Mutations in a nanobody against a bacterial response regulatory domain-containing protein

The target is a bacterial response regulatory domain-containing protein.

Target sequence: MGQKILMIDDEPDFTELISTLLQFHQFSVDAYNDPKEIVEKINQENYDLVICDLMMDGIDGFEICQRFRKMERYKDTPFIVLSGKTLTDEERKLLLELKVHFVPKPFEPNKLVEKVRKLLVKS

Starting nanobody, numbered sequentially along the chain: QVQLVESGGGLVQAGGSLRLSCAASGSAWIIIRDGWYRQAPGKQRELVAVIFRNGYIFYADSVEGRSTISSDNAKNTVYLQLSSLKPEDTAVYYCNASLGPSSDRNHYKTYWGQGTQVTVSS

This is the structural model for those sequences.
């Protein structure tokens, strides 16, 4: 299956890692290190799942999630946030309201793939 | 100019072991990702193992438990140890690396080695 995944993380090491991992498992991945680059893409492309880092310079992952959820075509699209941050109660509540899944860093690669597969089946 | 040089291939009996080396020459650049791929006759090139600068490693299912990838950053070299070799492991093994300058993480380039033949006889 050539399902298409959007990956946003300002750390090239993680976009390289996630792209390599998911492509090995037969997913198509568009990866971006600068959140500003996705503005045109979210209007032109149709992604089946989004993976986004939570803490990025300039625009954090909460802002990215909120922006996507304001768009009708991404209202129910699976969304994963990767972060090493310990979430506050308010942050956990916000992710729940936005229907966003949290995956902590560090993560086990096979478990991330398994989660991606499960989310794509349910959507 | 950067070159990736593989070594350690050869003819080996089933059940044996080999250690493949991939050295980056002529570069002061940082290795972001370095990995091993293989291509058997009539088959698509496939991932064997990869190591990332941030410490993550993953292996293809076909070699998990029989392989170890490691790096020596001082020598700019990545090693792949293969053990319990099977005739199905016969392939040309290629080193592939993403390299970039330490001061600019957005300008990576990907390089392939010329390949080293591994032949496992029954």
């Amino acid at each position: 299956m050539g399902q298409k995944i959007l990956m946003i993380d300002d750390e090239p090491d993680f976009t390289e890692l996630i792209s390599t991992l998911l492509q090995f498992h037969q997913f198509s991945v568009d990866a971006y290190n600068d959140p500003k680059e996705i503005v045109e893409k979210i209007n032109q492309e149709n992604y089946d799942l989004v993976i986004c880092d939570l803490m990025m310079d300039g625009i954090d992952g909460f802002e990215i999630c909120q922006r996507f959820r304001k768009m009708e075509r991404y209202k129910d699209t699976p969304f994963i946030v990767l972060s090493g941050k310990t979430l506050t109660d308010e942050e956990r509540k916000l992710l729940l309201e936005l229907k966003v899944h949290f995956v902590p860093k560090p993560f086990e690669p096979n478990k991330l793939v398994e989660k991606v597969r499960k989310l794509l089946v349910k959507s | 100019q950067v070159q990736l040089v593989e070594s350690g291939g050869g003819l080996v009996q089933a059940g044996g072991s080999l250690r493949l080396s991939c050295a980056a020459s002529g570069s002061a650049w940082i290795i972001i990702r370095d990995g091993w791929y293989r291509q058997a006759p009539g088959k698509q090139r496939e991932l064997v193992a990869v190591i990332f600068r941030n410490g993550y490693i993953f292996y293809a299912d076909s070699v998990e438990g029989r392989s170890t990838i490691s790096s020596d950053n001082a020598k700019n070299t990545v090693y792949l140890q293969l053990s319990s070799l099977k005739p199905e492991d016969t392939a040309v093994y290629y080193c592939n690396a993403s390299l970039g300058p330490s001061s600019d993480r957005n300008h990576y380039k990907t390089y392939w080695g010329q390949g080293t033949q591994v032949t496992v006889s029954s």

All structures and changes in binding described here are computed predictions, and none has been tested by experiment.

Mutant 1. Ile57Met changes a CDR2 residue that only grazes target Pro109. The mutant is predicted to bind more tightly than the starting nanobody and becomes the parent, the design on which further mutations are made. Met57 makes the same marginal contact, so the contacts do not explain the gain.

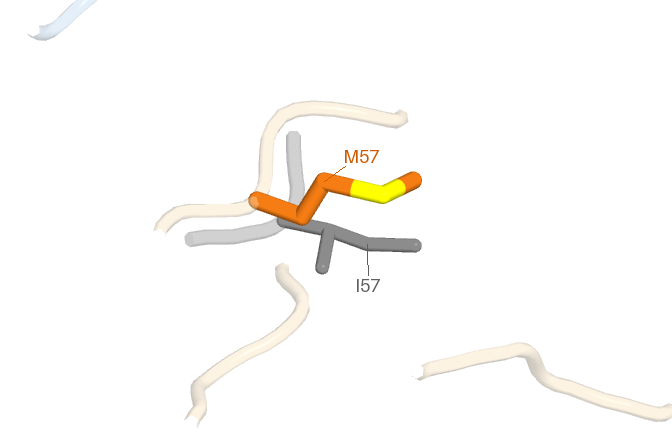
Ile57Met, with the old side chain in gray and the new in orange; target residues, blue in the close-ups, are too distant to appear here. Each close-up shows one of several predicted models, with close polar atoms joined by dashes; the text follows the consensus of the predictions, so the two can differ.

Mutant 2. Phe52Leu replaces a CDR2 ring that rests against Glu16, Leu17 and Thr20 on a target helix. Predicted binding is far weaker, and the parent is kept. The mutant cannot be placed reliably on the target. Leucine is also hydrophobic, which suggests that this site needs the broad, flat shape of the ring as well as its nonpolar character.

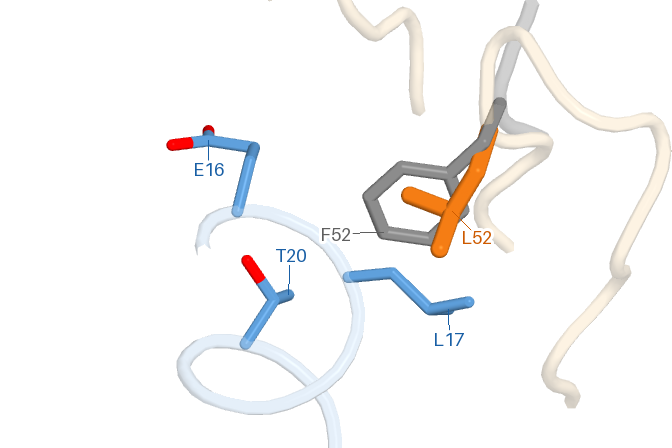
Phe52Leu overlaid on the parent's pose, with target Glu16, Leu17 and Thr20.

Mutant 3. Asn106Phe alters a CDR3 residue in faint contact with target Pro12. This mutant is predicted to bind better, so Phe106 joins Met57 in the parent. The new ring lies against target Pro12 and Asn33, and binder Ile32 now reaches Pro12 too. Aromatic rings pair well with proline, and fuller cover of this one probably accounts for the gain.

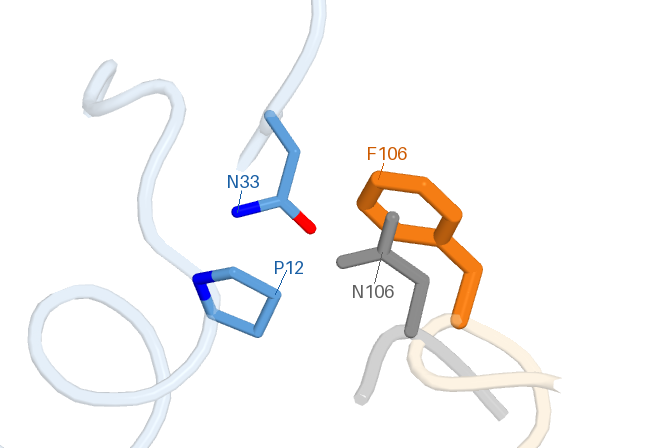
Asn106Phe beside target Pro12 and Asn33.

Mutant 4. Phe106Thr exchanges that ring on target Pro12 and Asn33 for a small polar side chain. The mutant is predicted to bind worse, and Phe106 stays. Thr106 makes no consistent contact with the target, so in this parent it seems too short to stand in for the ring.

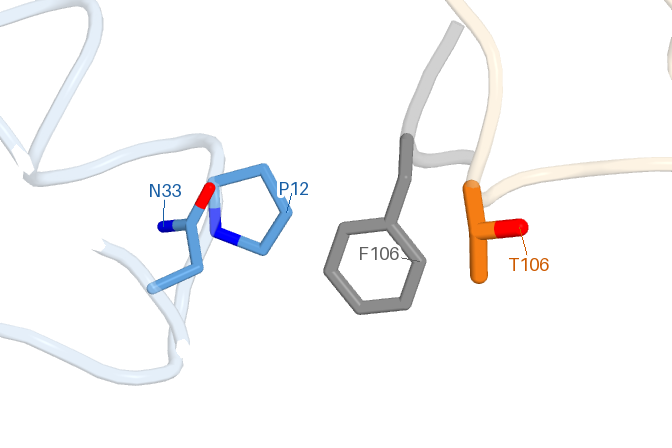
Phe106Thr beside target Pro12 and Asn33.

Mutant 5. Phe58Tyr adds a hydroxyl to a CDR2 ring that touches target Thr20, Leu21 and Phe24. Weaker binding is predicted, and the mutation is dropped. Tyr58 keeps Leu21 and Phe24 but leaves Thr20. Binder Phe106 picks up target Asp34, while binder Tyr56 loses its contacts with target Phe14 and Pro106 and its hydrogen bond to the backbone of target Phe107. The hydroxyl may sit poorly on this largely nonpolar patch and shift CDR2.

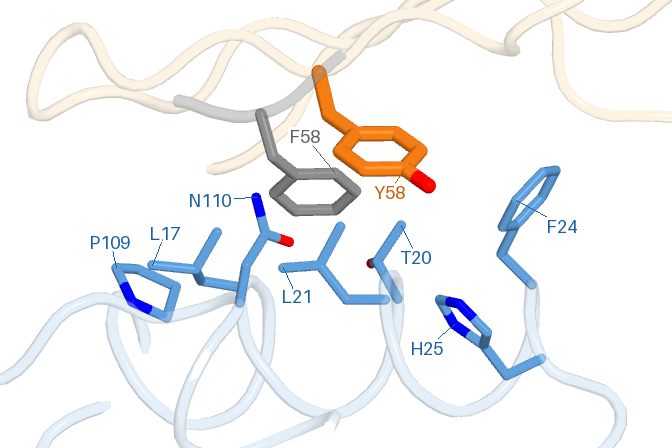
Phe58Tyr among target residues including Thr20, Leu21 and Phe24.

Mutant 6. Tyr56Ile changes the CDR2 residue that spans target Phe14, Leu17, Pro106, Phe107 and Pro109 and hydrogen-bonds to the Phe107 backbone. The mutant is predicted to bind more weakly, so the parent stands. Ile56 retains only Leu17, and binder Arg33 no longer lies against target Thr20. New contacts form between binder Phe58 and target Leu17 and between binder Phe106 and target Asp34, along with a salt bridge from binder Arg105 to target Asp57. These apparently cannot make up for the reach and hydrogen bond of tyrosine.

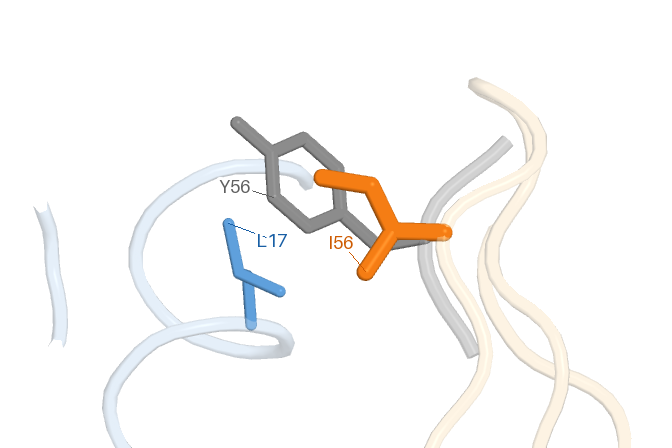
Tyr56Ile next to target Leu17.

Mutant 7. Phe52Gln puts an amide in place of the ring on target Glu16, Leu17 and Thr20. It is predicted to bind much worse and is discarded. No dependable bound arrangement emerges. A flexible polar side chain probably cannot cover this face of the helix as phenylalanine does.

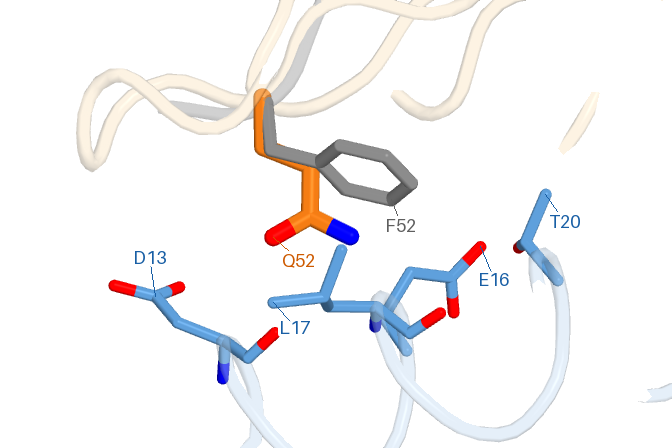
Phe52Gln overlaid on the parent's pose, with target Asp13, Glu16, Leu17 and Thr20.

Mutant 8. Arg33Tyr replaces a CDR1 arginine that lies along target Glu16 and Thr20, forming a salt bridge with the first and a hydrogen bond with the second. The prediction is for far weaker binding, and Arg33 is retained. Where the mutant would sit on the target is uncertain. Tyrosine has no positive charge to pair with Glu16, a likely cause of the loss.

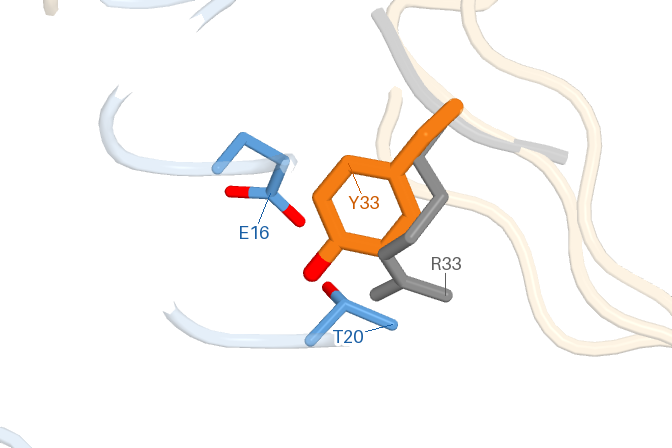
Arg33Tyr overlaid on the parent's pose, with target Glu16 and Thr20.

Mutant 9. Tyr108Leu shrinks a CDR3 side chain that leans on target Pro12. The mutant is predicted to bind more tightly, and Leu108 is carried forward with Met57 and Phe106. Leucine only brushes target Pro12 and Glu16, and binder Ile32 loses its contact with Pro12. The contacts offer no clear reason for the gain, though a smaller neutral residue may be easier to accommodate here.

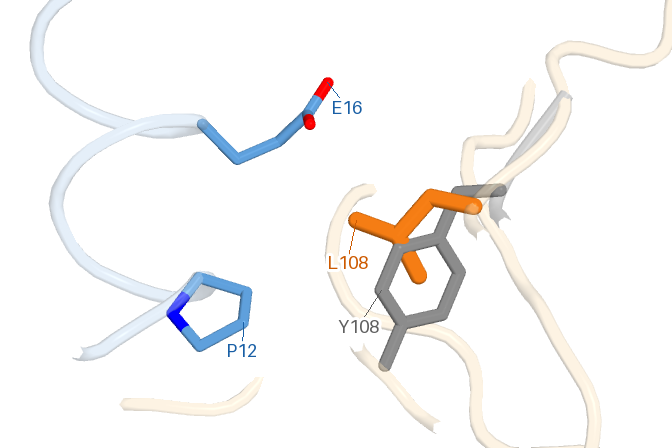
Tyr108Leu near target Pro12 and Glu16.

Mutant 10. Leu108Arg introduces a positive charge where leucine lightly touches target Pro12 and Glu16. Binding is predicted to be worse, so Leu108 remains. Arg108 rests on Pro12 and forms salt bridges with target Asp13 and Glu16. However, binder Ile32 loses contact with both of those acids, and binder Arg33 loses its hydrogen bond to target Thr20. The new salt bridges seem to be worth less than the interactions they displace.

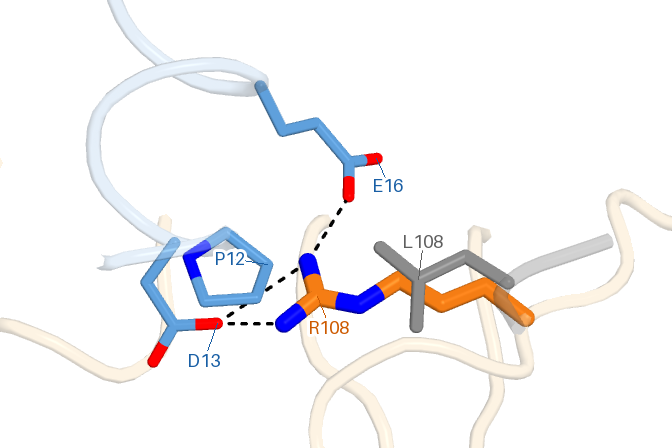
Leu108Arg with target Pro12, Asp13 and Glu16.

Mutant 11. Gly100Tyr adds a large ring at a CDR3 position with no regular target contact. This mutant is predicted to bind more weakly and is set aside. Tyr100 and binder Ile32 both gain contact with target Pro12, but binder Asn54 comes away from target Asp13, and binder Tyr56 from target Phe14 and Pro106. The added bulk may tilt the nanobody at the expense of CDR2.

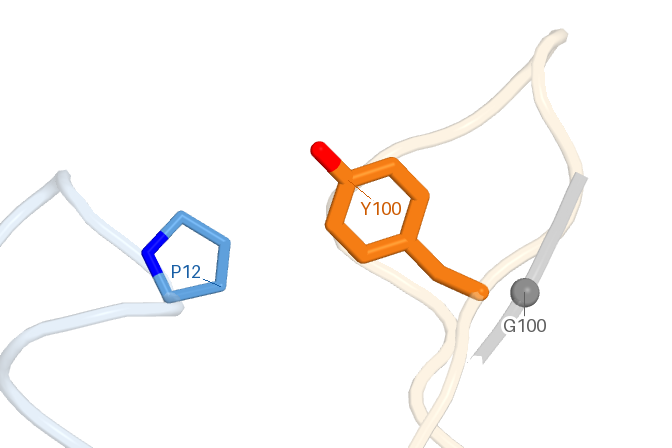
Gly100Tyr next to target Pro12.

Mutant 12. Phe106Thr is made again, now in the parent carrying Leu108, where the ring still touches target Pro12 and Asn33. The mutant is predicted to bind about as well as the parent, which is kept. This time Thr106 holds a contact with Asn33, which may offset the loss of the ring. The two parents differ only at binder position 108, so the value of Phe106 appears to depend on that neighbor.

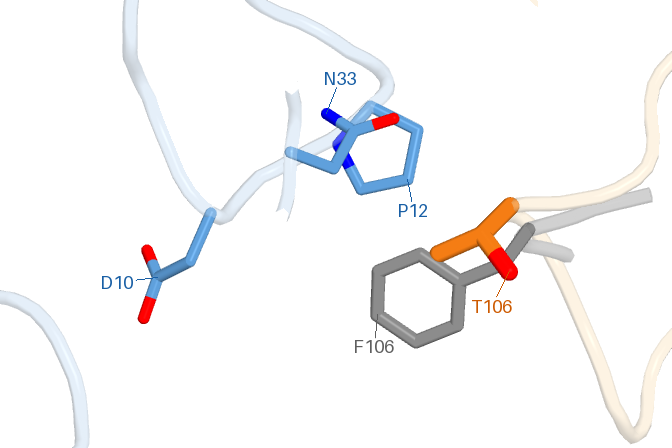
Phe106Thr with target Asp10, Pro12 and Asn33.

Mutant 13. Phe52Leu is repeated in the current parent, again removing the ring from target Glu16, Leu17 and Thr20. The mutant is predicted to bind far more weakly, and Phe52 stays. Its placement on the target is unresolved. The CDR3 mutations acquired since the earlier attempt do not seem to relieve the dependence on this ring.

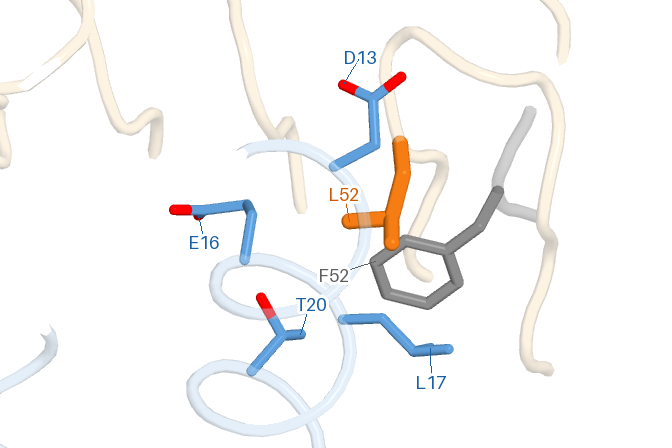
Phe52Leu overlaid on the parent's pose, with target Asp13, Glu16, Leu17 and Thr20.

Mutant 14. Phe58Met swaps the ring on target Thr20, Leu21 and Phe24 for a flexible nonpolar chain. Worse binding is predicted, leaving the parent unchanged. Met58 touches the same residues. Binder Ile32 gains target Pro12, binder Phe106 gains target Asp10, and binder Arg105 hydrogen-bonds to the Asp10 backbone. Meanwhile binder Asn54 loses target Asp13, and binder Tyr56 loses target Phe14 and Pro106. As with Phe58Tyr, the cost may lie in unsettling the rest of CDR2.

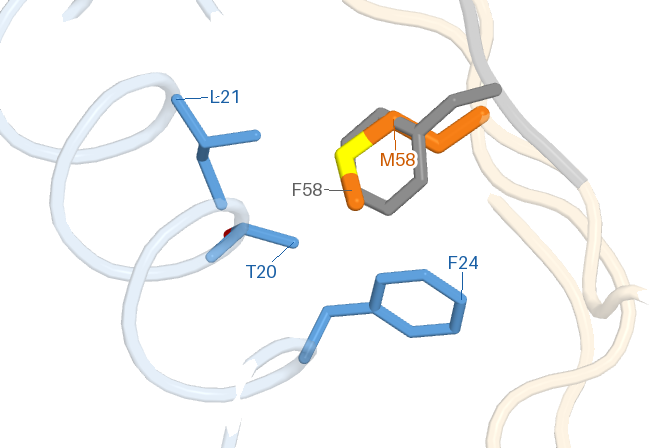
Phe58Met with target Thr20, Leu21 and Phe24.

Mutant 15. Phe58Ile substitutes a branched nonpolar side chain for the same ring on target Thr20, Leu21 and Phe24. Predicted binding is essentially unchanged, and the parent keeps Phe58. Ile58 preserves those contacts without altering others. An aromatic ring therefore seems dispensable here, provided the replacement covers the patch and leaves binder Tyr56 in place.

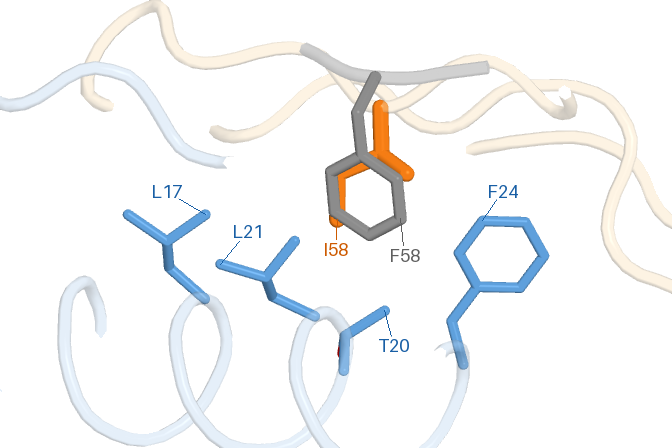
Phe58Ile with target Leu17, Thr20, Leu21 and Phe24.

Mutant 16. Phe52Lys places a positive charge where the ring meets target Glu16, Leu17 and Thr20. The mutant is predicted to bind far worse and is not adopted. There is no trustworthy complex from which to read its contacts. Lysine could in principle pair with Glu16, but like leucine and glutamine it lacks the flat surface that this site appears to need.

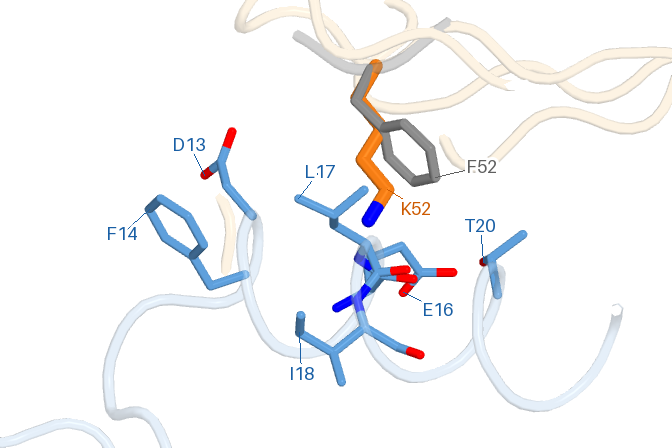
Phe52Lys overlaid on the parent's pose, with target residues including Asp13, Glu16, Leu17 and Thr20.

The best design is mutant 9, which combines Ile57Met, Asn106Phe and Tyr108Leu. It is predicted to bind far more tightly than the starting nanobody, with moderate confidence in the modeled interface.

Final sequence: QVQLVESGGGLVQAGGSLRLSCAASGSAWIIIRDGWYRQAPGKQRELVAVIFRNGYMFYADSVEGRSTISSDNAKNTVYLQLSSLKPEDTAVYYCNASLGPSSDRFHLKTYWGQGTQVTVSS

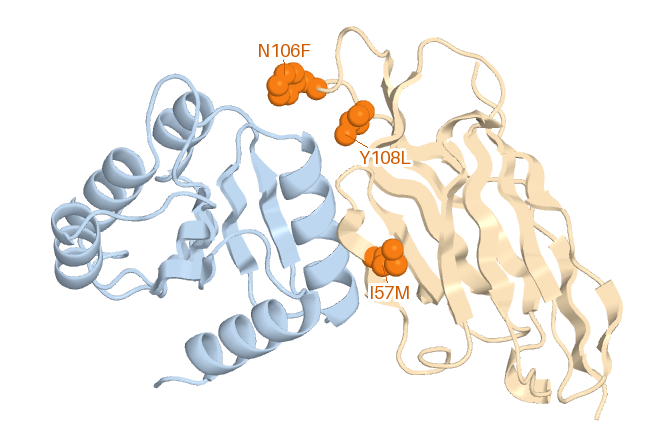
The final complex, with the target in pale blue, the nanobody in pale orange and its Met57, Phe106 and Leu108 side chains as orange spheres.

The predictions favor a binder that covers the target's helical face from Pro12 to Phe24, pairing positive charges with its acids and nonpolar side chains with its hydrophobic patches. The most sensitive binder residues are Phe52, whose ring lies over target Glu16, Leu17 and Thr20, and Arg33, which forms a salt bridge with Glu16. Every replacement tried at either brings a large predicted loss. Binder Tyr56 extends the interface to target Pro106, Phe107 and Pro109 with its ring and a hydrogen bond to the backbone. Binder position 58 accepts phenylalanine or isoleucine against target Leu21 and Phe24, while tyrosine and methionine fare worse. Binder Arg53 and Arg105 pair with target Asp13 and Glu11, respectively, though no mutant tests their importance.

The predicted gains come from the edges of the binder's interface: methionine at 57, for reasons the contacts leave open, phenylalanine at 106 over target Pro12 and Asn33, and leucine at 108. With Leu108 present, threonine serves about as well at 106. The predictions argue against giving up Phe52, Arg33 or Tyr56, and against additions such as Tyr100 or Arg108, whose new contacts come with the loss of existing ones in CDR1 or CDR2.